Q: How can a nanobody grip a helical surface where greasy leucines and a tyrosine lie among charged side chains that prefer water? The target is a bacterial T6SS transcription factor RovC-like DNA binding domain-containing protein, possibly just one domain of it.

Target sequence: MSRSGFKDSPPLTERVNAYDEAHLATYLRLLDAAEEGADWREVVKIVFGLDADADPLRAKHMHDSHLARARWMTEHGYRHLLQPRMQ

Starting nanobody: QVQLQESGGGLVQPGGSLRLSCAASGFTSGIFIMYWVRQAPGEGREWVSVIFVRIGLTYYADSVKGRFTIARDNVKNTLYLLMDSLKSDDTAVYYCAALKMEGPGDDVSIHWGQGTQVTVSS

The predicted pose of the binder on its target:
């Protein structure tokens, strides 16, 4: 079915937004893959369903922008993840 | 399912130290983030410390920075909170929480322990 849940880049907001909450697992997978040194071309295939050979600029941008937002989550967004879920 | 069990709370004088433990059991693969959260009497819950367990990054609330240390024992699958220089303001029930990725999709779940009481009293 469609992969319409992914944007080319995440909305960049000062707080965790609805897109971030819907794609938290994606962010965590990107962080894990980066820590393991995985090839971004394989990561975009597995995570986003993209063929990096078909459109390498879009695939790279999509990978890098989501990974950057995931890192922002480790630095800033983690404070917000529990607030709506504190019981 | 994941089960979290806190221990190590107690009564301590100001300036004292405690070590809290959070033993994780059950289906613990997929846990990416663990938190220490506390709730003082009459207050809302306040995050204290967080560890991104697969990448090792740790963060602390400003109120505990420099006094508390979050650590993980990889072998025992146990999270610790080392609390030094305790103050009366640290009196609270301390909870362990884990954020777990459920399968390959976008599903995540949050699991909570039952809490352990820390009382700092002169």
């Amino acid at each position: 079915m469609s992969r319409s849940g992914f944007k080319d880049s995440p909305p960049l907001t000062e707080r965790v937004n609805a897109y971030d909450e819907a794609h938290l697992a994606t962010y965590l997978r990107l962080l894990d893959a980066a820590e393991e040194g995985a090839d971004w071309r394989e990561v975009v295939k597995i995570v986003f369903g993209l063929d990096a050979d078909a459109d390498p600029l879009r695939a790279k941008h999509m990978h890098d922008s989501h990974l950057a937002r995931a890192r922002w989550m480790t630095e800033h967004g983690y404070r917000h993840l529990l607030q709506p879920r504190m019981q | 399912q994941v089960q979290l069990q806190e221990s190590g709370g107690g009564l301590v004088q100001p300036g004292g130290s405690l070590r809290l433990s959070c033993a994780a059991s059950g289906f613990t693969s997929g846990i990416f983030i663990m938190y220490w959260v506390r709730q003082a009497p009459g207050e809302g819950r306040e995050w204290v410390s967080v560890i991104f367990v697969r990448i090792g990054l740790t963060y602390y609330a400003d109120s505990v920075k420099g006094r508390f240390t979050i650590a993980r024992d990889n072998v025992k699958n146990t999270l610790y909170l080392l609390m030094d220089s305790l103050k009366s303001d640290d009196t609270a029930v301390y909870y362990c929480a884990a954020l777990k990725m459920e399968g390959p999709g976008d599903d995540v779940s949050i699991h909570w322990g039952q809490g352990t009481q820390v009382t700092v009293s002169s």

A: In general, a binder has to cover nonpolar surface without leaving buried polar groups unpaired. All structures and binding outcomes here are computed, not measured. Each variant is built on and compared with the reference, the best design up to that point. Numbering is sequential along each chain rather than by an antibody scheme, and residues belong to the binder unless marked as the target's.

Q: What happens with Phe52Val and Arg54Tyr in CDR2?

A: The pair is predicted to diminish binding. In the reference, Phe52 rests against target Thr74 and Tyr78, while Arg54 forms a salt bridge with target Asp32. The variant has no reliable binding geometry, so the smaller side chain and the lost charge are both only possible causes.

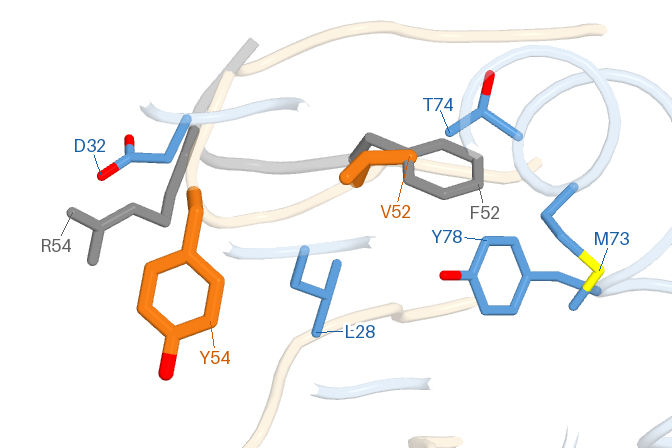
Phe52Val and Arg54Tyr near target Asp32, Thr74 and Tyr78, with old side chains gray, new ones orange and target residues blue. In every panel, a dashed line is a polar contact in that particular model; the description keeps to bonds found in a majority of the models.

Q: What about Tyr59Leu, Gly103Glu and Gly105Ala?

A: Predicted binding is reduced. Tyr59 in CDR2 hydrogen-bonds to the backbone of target Thr74, and both CDR3 glycines bond through their backbones to target Arg29. The new contacts are uncertain, but losing the ring or restricting the flexible loop could be costly.

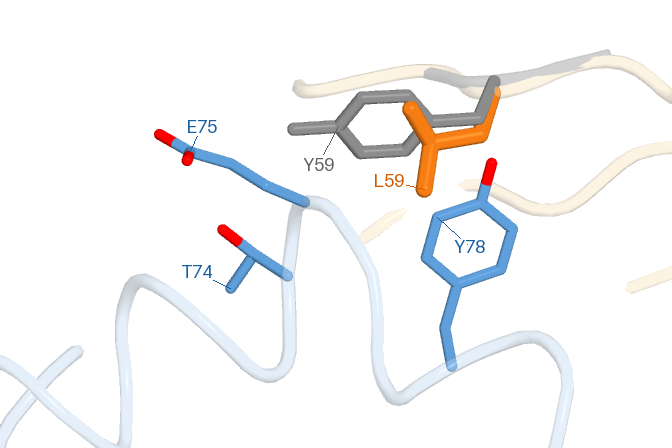
Tyr59Leu, overlaid on the reference pose, beside target Thr74, Glu75 and Tyr78.

Q: And Ile55Trp with Leu99Glu?

A: This variant is expected to be a weaker binder. Ile55 in CDR2 touches target Glu35, and Leu99 in CDR3 meets target Leu24. Tryptophan may crowd its site, and glutamate may put charge against a nonpolar surface, though no dependable structure confirms either.

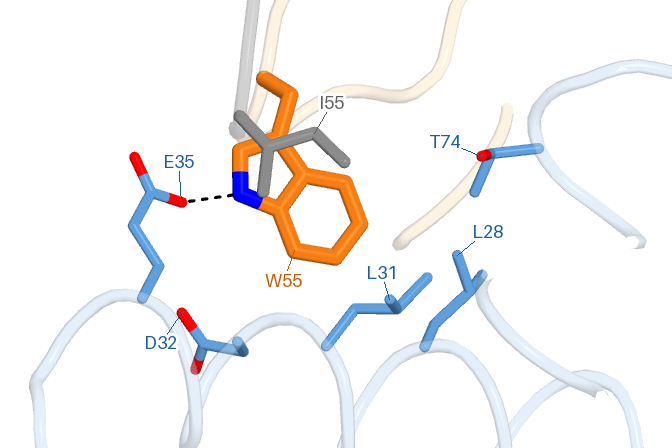
Ile55Trp with target Leu31, Asp32 and Glu35.

Q: What does Phe52Thr do alone?

A: It gives a predicted loss. The ring that lies against target Thr74 and Tyr78 becomes a small polar group, and the nanobody cannot be placed with confidence. Threonine probably offers this patch too little nonpolar surface.

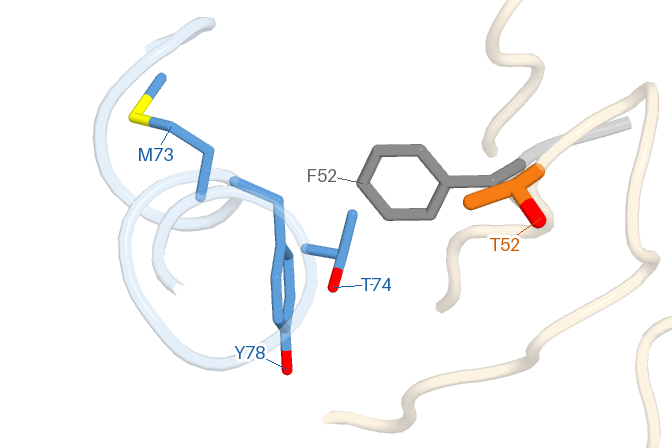
Phe52Thr on the reference pose, near target Met73, Thr74 and Tyr78.

Q: How do Ile55Ala and Pro104Asp fare?

A: Together they are predicted to diminish binding. Alanine shortens the side chain that reaches target Glu35, while aspartate replaces a rigid CDR3 proline whose backbone bonds to target Arg29. Either could matter, and the modelled complex is too uncertain to say more.

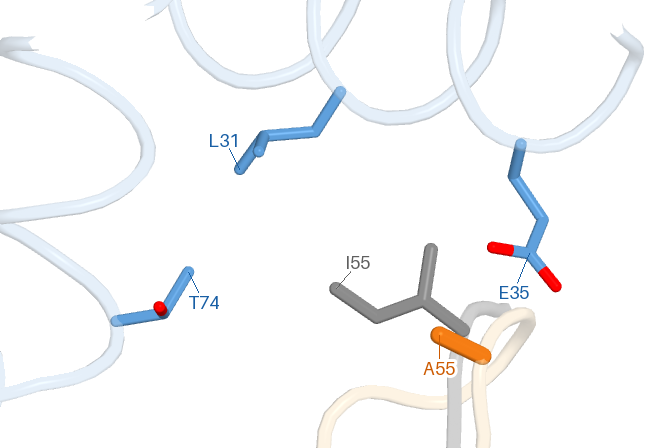
Ile55Ala on the reference pose, with target Leu31, Glu35 and Thr74.

Q: What about Val50Ala, Arg54Leu and Tyr59Ser, all in CDR2?

A: The result is a predicted loss. Val50 and Tyr59 both contact target Tyr78 in the reference, and Arg54 pairs with target Asp32. Removing packing surface and charge at once plausibly loosens this region, although the new arrangement is unresolved.

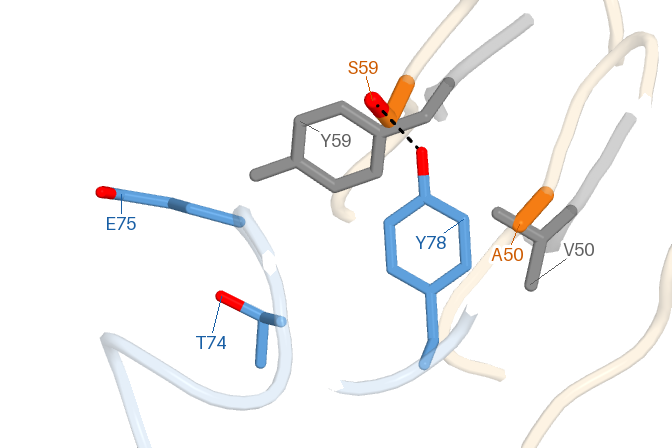
Tyr59Ser and Val50Ala beside target Thr74, Glu75 and Tyr78.

Q: What does Met101Tyr do in CDR3?

A: Predicted binding is essentially unchanged, so the reference stays. Methionine lies against target Ala25 and Arg29, whereas tyrosine meets target Leu24 and Ala25. The nanobody shifts, bringing Leu99 against target Arg85 but separating Ile33 from target Leu28, Ile55 from target Glu35 and Pro104 from target Arg29. The ring seems to be accommodated by trading contacts.

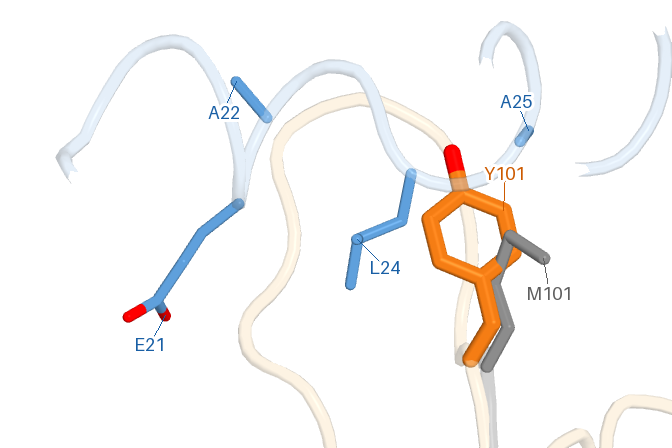
Met101Tyr near target Leu24 and Ala25, with the old binder overlaid on the new pose.

Q: And Phe52Val with Leu57Asn?

A: Predicted binding is about level, and neither is kept. Val52 holds target Thr74 but loses target Tyr78, while Asn57 gives up leucine's contact with target Thr74. Trp47 and Val50 also leave target Tyr78, and Tyr59 loses its hydrogen bond. In apparent compensation, Ile33 reaches target Tyr78, and Arg54 and Asp106 gain salt bridges to target Glu36 and Arg29, respectively. A ring at position 52 is thus dispensable in this setting.

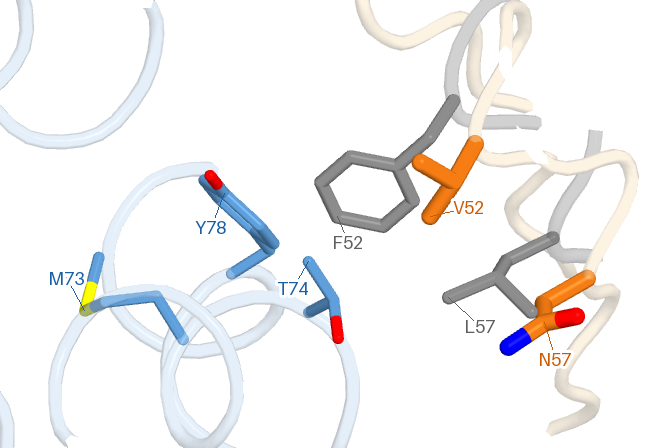
Phe52Val and Leu57Asn with target Met73, Thr74 and Tyr78.

Q: How does Met101Gln compare with the reference?

A: It is expected to be a weaker binder. Glutamine is close to methionine in length but much more polar, so it may be poorer at covering target Ala25 and the hydrocarbon stem of target Arg29. Its own contacts cannot be assigned reliably.

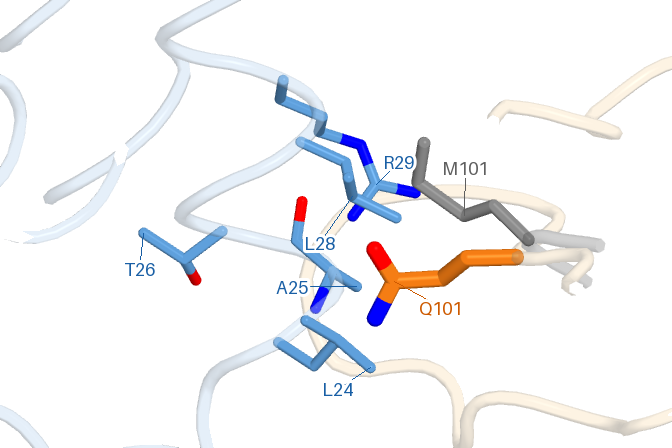
Met101Gln on the reference pose, among target Ala25, Leu28 and Arg29.

Q: What about Tyr59Trp?

A: Predicted binding is reduced. Tyrosine fits against target Thr74, Glu75 and Tyr78, while the tryptophan variant finds no convincing placement. The larger ring may fit badly. The missing hydroxyl is a less persuasive explanation, since the Phe52Val and Leu57Asn variant loses that hydrogen bond at no net cost.

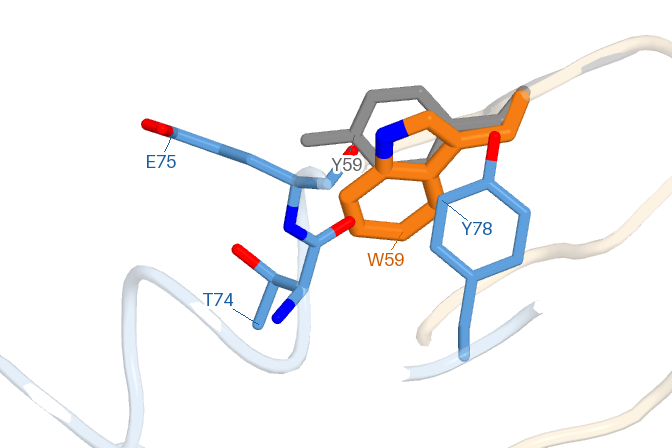
Tyr59Trp on the reference pose, next to target Thr74, Glu75 and Tyr78.

Q: What follows from Leu57Val, Asp106Thr and Val108Gly?

A: A predicted loss follows. In the reference, Leu57 touches target Thr74, and in CDR3 Asp106 hydrogen-bonds to target Thr26 while Val108 grazes target Leu24 and Ala25. Shorter side chains or the lost charge may be responsible, but there is no trustworthy pose to examine.

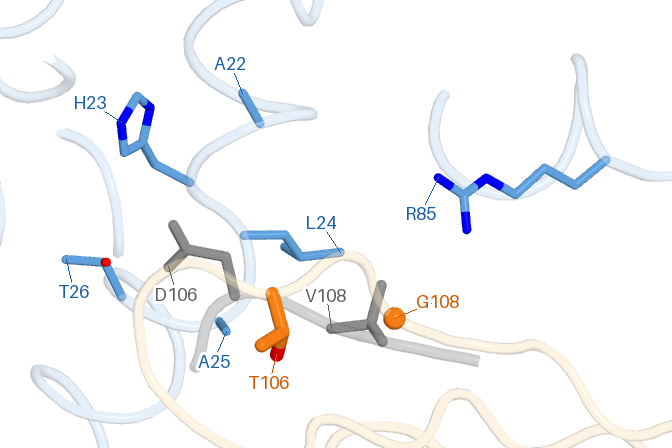
Asp106Thr and Val108Gly on the reference pose, near target Leu24, Ala25 and Thr26.

Q: And Tyr35Phe with Val108Leu?

A: The pair is predicted to boost binding, and this variant becomes the reference. Phe35 in CDR1 keeps tyrosine's contact with target Leu82. Leu108 settles against target Leu24, Ala25 and Leu28, a nonpolar patch that valine hardly reaches. Asp106 gains contact with target Ala25 and a salt bridge to target Arg29, while framework Arg45 leaves target Met86. Leucine's longer reach is a likely explanation, though both substitutions arrive together.

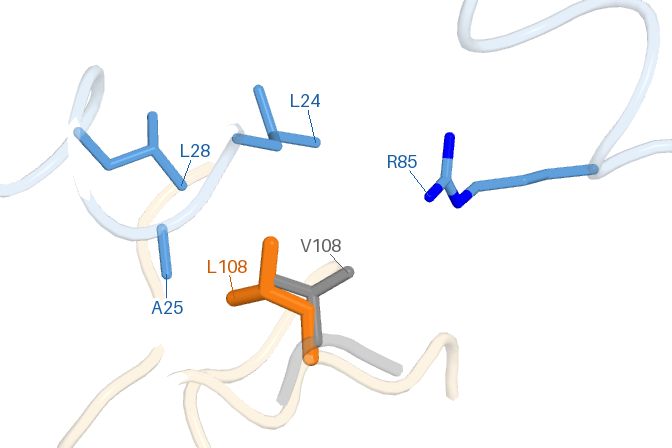
Val108Leu with target Leu24, Ala25 and Leu28.

Q: What about Ile55Lys, Met101Trp and Gly103Asp?

A: Predicted binding is sharply reduced. Ile55 contacts target Glu35, Met101 contacts target Ala25 and Arg29, and Gly103 has no stable partner in this reference. Added charge, added bulk or an altered loop could each contribute, and no credible complex emerges to distinguish them.

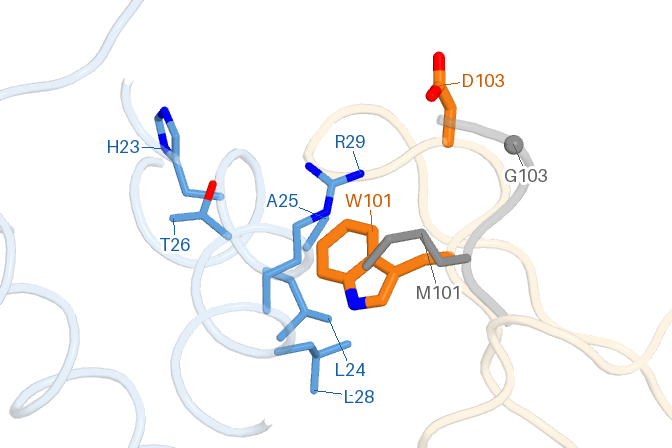
Met101Trp and Gly103Asp on the reference pose, near target Ala25, Leu28 and Arg29.

Q: What does Gly103Arg do by itself?

A: It causes a large predicted loss. Contacts do not explain this, as the glycine has no steady ones and the variant's placement is uncertain. CDR3 may need a backbone shape that glycine adopts easily, which would fit the losses in the variants carrying glutamate or aspartate here.

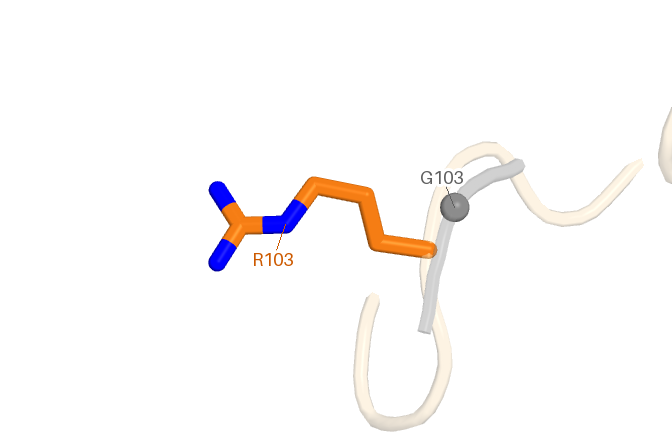
Gly103Arg, with no target residue close enough to be drawn.

Q: And Phe32Arg in CDR1?

A: Predicted binding is greatly improved, making this the new reference. Phenylalanine lies against target Leu28 and Asp32. Arginine keeps the leucine contact and forms a salt bridge with the aspartate, so its hydrocarbon stem and charged tip seem well matched to this boundary. Elsewhere, Ile33 and Phe35 replace Trp47 and Val50 against target Tyr78, Arg54 pairs with target Glu36, and Tyr59 loses its bond to the backbone of target Thr74.

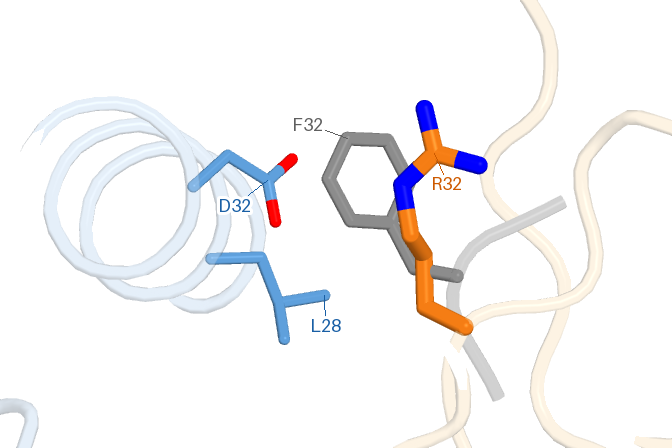
Phe32Arg beside target Leu28 and Asp32.

Q: How do Val50Tyr, Pro104Leu and Gly105Arg fare?

A: They bring a predicted gain, and all three enter the reference. Val50 has no steady contact beforehand, whereas Tyr50 hydrogen-bonds to the backbone of target Thr74 and Glu75 and leans on target Arg79. Positions 104 and 105 lose their backbone bonds to target Arg29 and find no lasting replacement. Val37, Phe52 and Leu99 pick up target Leu82, Leu28 and Tyr78, respectively, while Phe35 leaves target Tyr78 and Arg54 leaves target Glu36. Tyrosine spanning a gap is a plausible cause, but no variant isolates it.

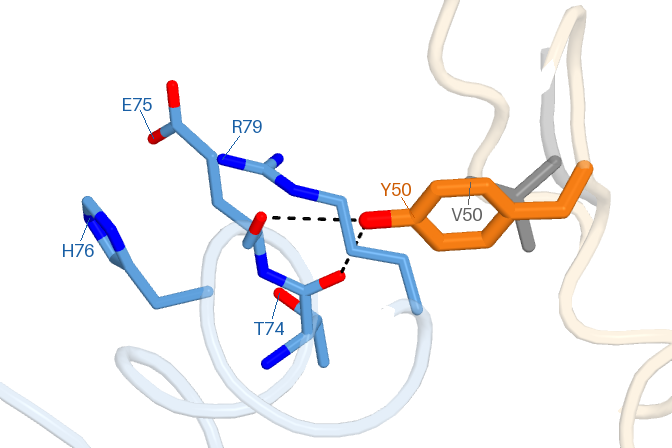
Val50Tyr with target Thr74, Glu75 and Arg79.

Q: What about Arg32Phe with Met101Leu?

A: Predicted binding is roughly unchanged, and the reference stands. Phe32 touches target Leu28 and Asp32 without the salt bridge. Leu101 only brushes target Ala25 and Arg29, where methionine covers both along with target Leu28. The contacts do not explain why this costs so little. Arg32 may matter less once Tyr50 is present, or Leu101 may compensate in some unseen way.

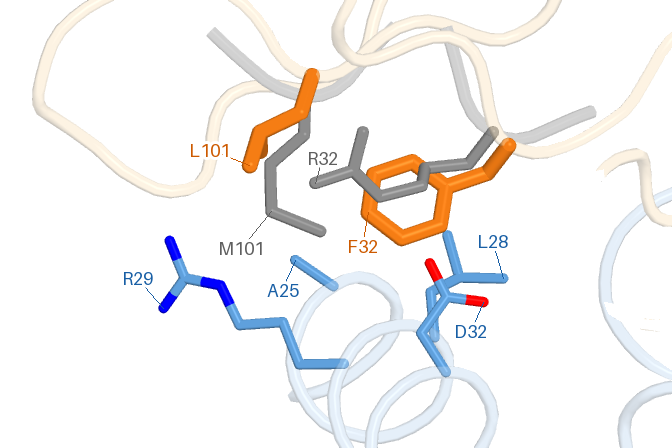
Arg32Phe and Met101Leu among target Ala25, Leu28, Arg29 and Asp32.

Q: What does Phe35Tyr do?

A: It leaves predicted binding about the same, so Phe35 stays. Either ring contacts target Leu82, and tyrosine adds a hydrogen bond to the backbone of target Tyr78, perhaps just repaying the cost of taking its hydroxyl out of water. This points to Val108Leu as the source of the earlier paired gain, although the background differs.

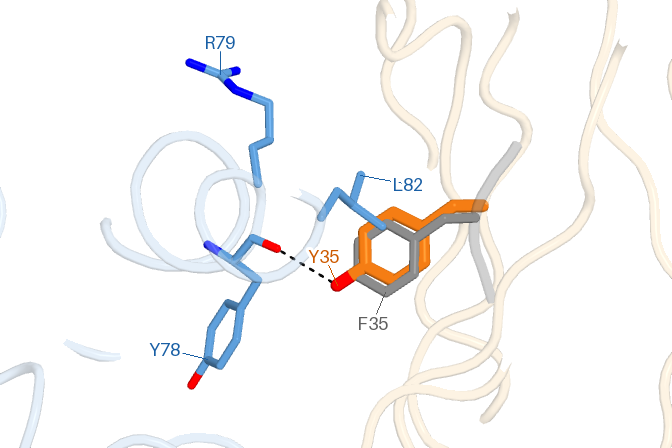
Phe35Tyr near target Tyr78, Arg79 and Leu82.

Q: And Ile55Val, Tyr59Ser and Asp106Arg?

A: This variant is expected to be a much weaker binder. Val55 keeps target Glu35 but loses target Leu31, and Ser59 gives up tyrosine's hold on target Thr74 and Glu75. Arg106 puts a positive charge beside target Arg29, where aspartate forms a salt bridge. Repulsion and lost packing probably both contribute, in unknown shares.

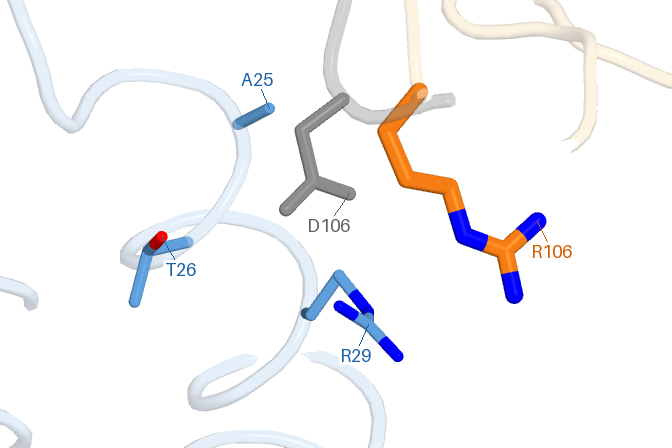
Asp106Arg with target Ala25, Thr26 and Arg29.

Q: Which design ranks best overall?

A: It is the one carrying Phe32Arg, Tyr35Phe, Val50Tyr, Pro104Leu, Gly105Arg and Val108Leu. Its interface is modelled with confidence, and it is expected to be a much stronger binder than the starting nanobody.

Its sequence: QVQLQESGGGLVQPGGSLRLSCAASGFTSGIRIMFWVRQAPGEGREWVSYIFVRIGLTYYADSVKGRFTIARDNVKNTLYLLMDSLKSDDTAVYYCAALKMEGLRDDLSIHWGQGTQVTVSS

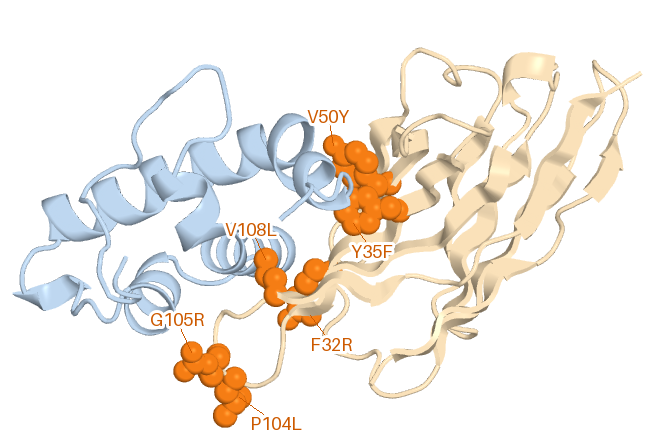
The whole final complex, with the target pale blue, the binder pale orange and side chains that differ from the start as orange spheres.

Q: What does this target want from a binder?

A: The predictions favor nonpolar cover for its helices. Leu108 and Met101 share the stretch around target Leu24, Ala25 and Leu28. Ile33, Phe52 and Leu99 gather around target Tyr78, Ile55 reaches target Leu31, and Phe35 joins framework Val37 and Trp112 on target Leu82. Position 35 accepts phenylalanine or tyrosine, and position 101 tolerates tyrosine or leucine in the settings tried.

Around that core, they favor matched polar partners: Arg32 and Arg54 for target Asp32, Asp106 for target Arg29, and tyrosines at 50 and 59 for hydrogen bonds around target Thr74. The advantage of Arg32 appears to depend on the rest of the design.

They disfavor replacing Gly103, and they disfavor threonine at 52, glutamine at 101 and tryptophan at 59. A positive charge at 106 and a small side chain at 59 also look best avoided, though that evidence comes only from combined substitutions.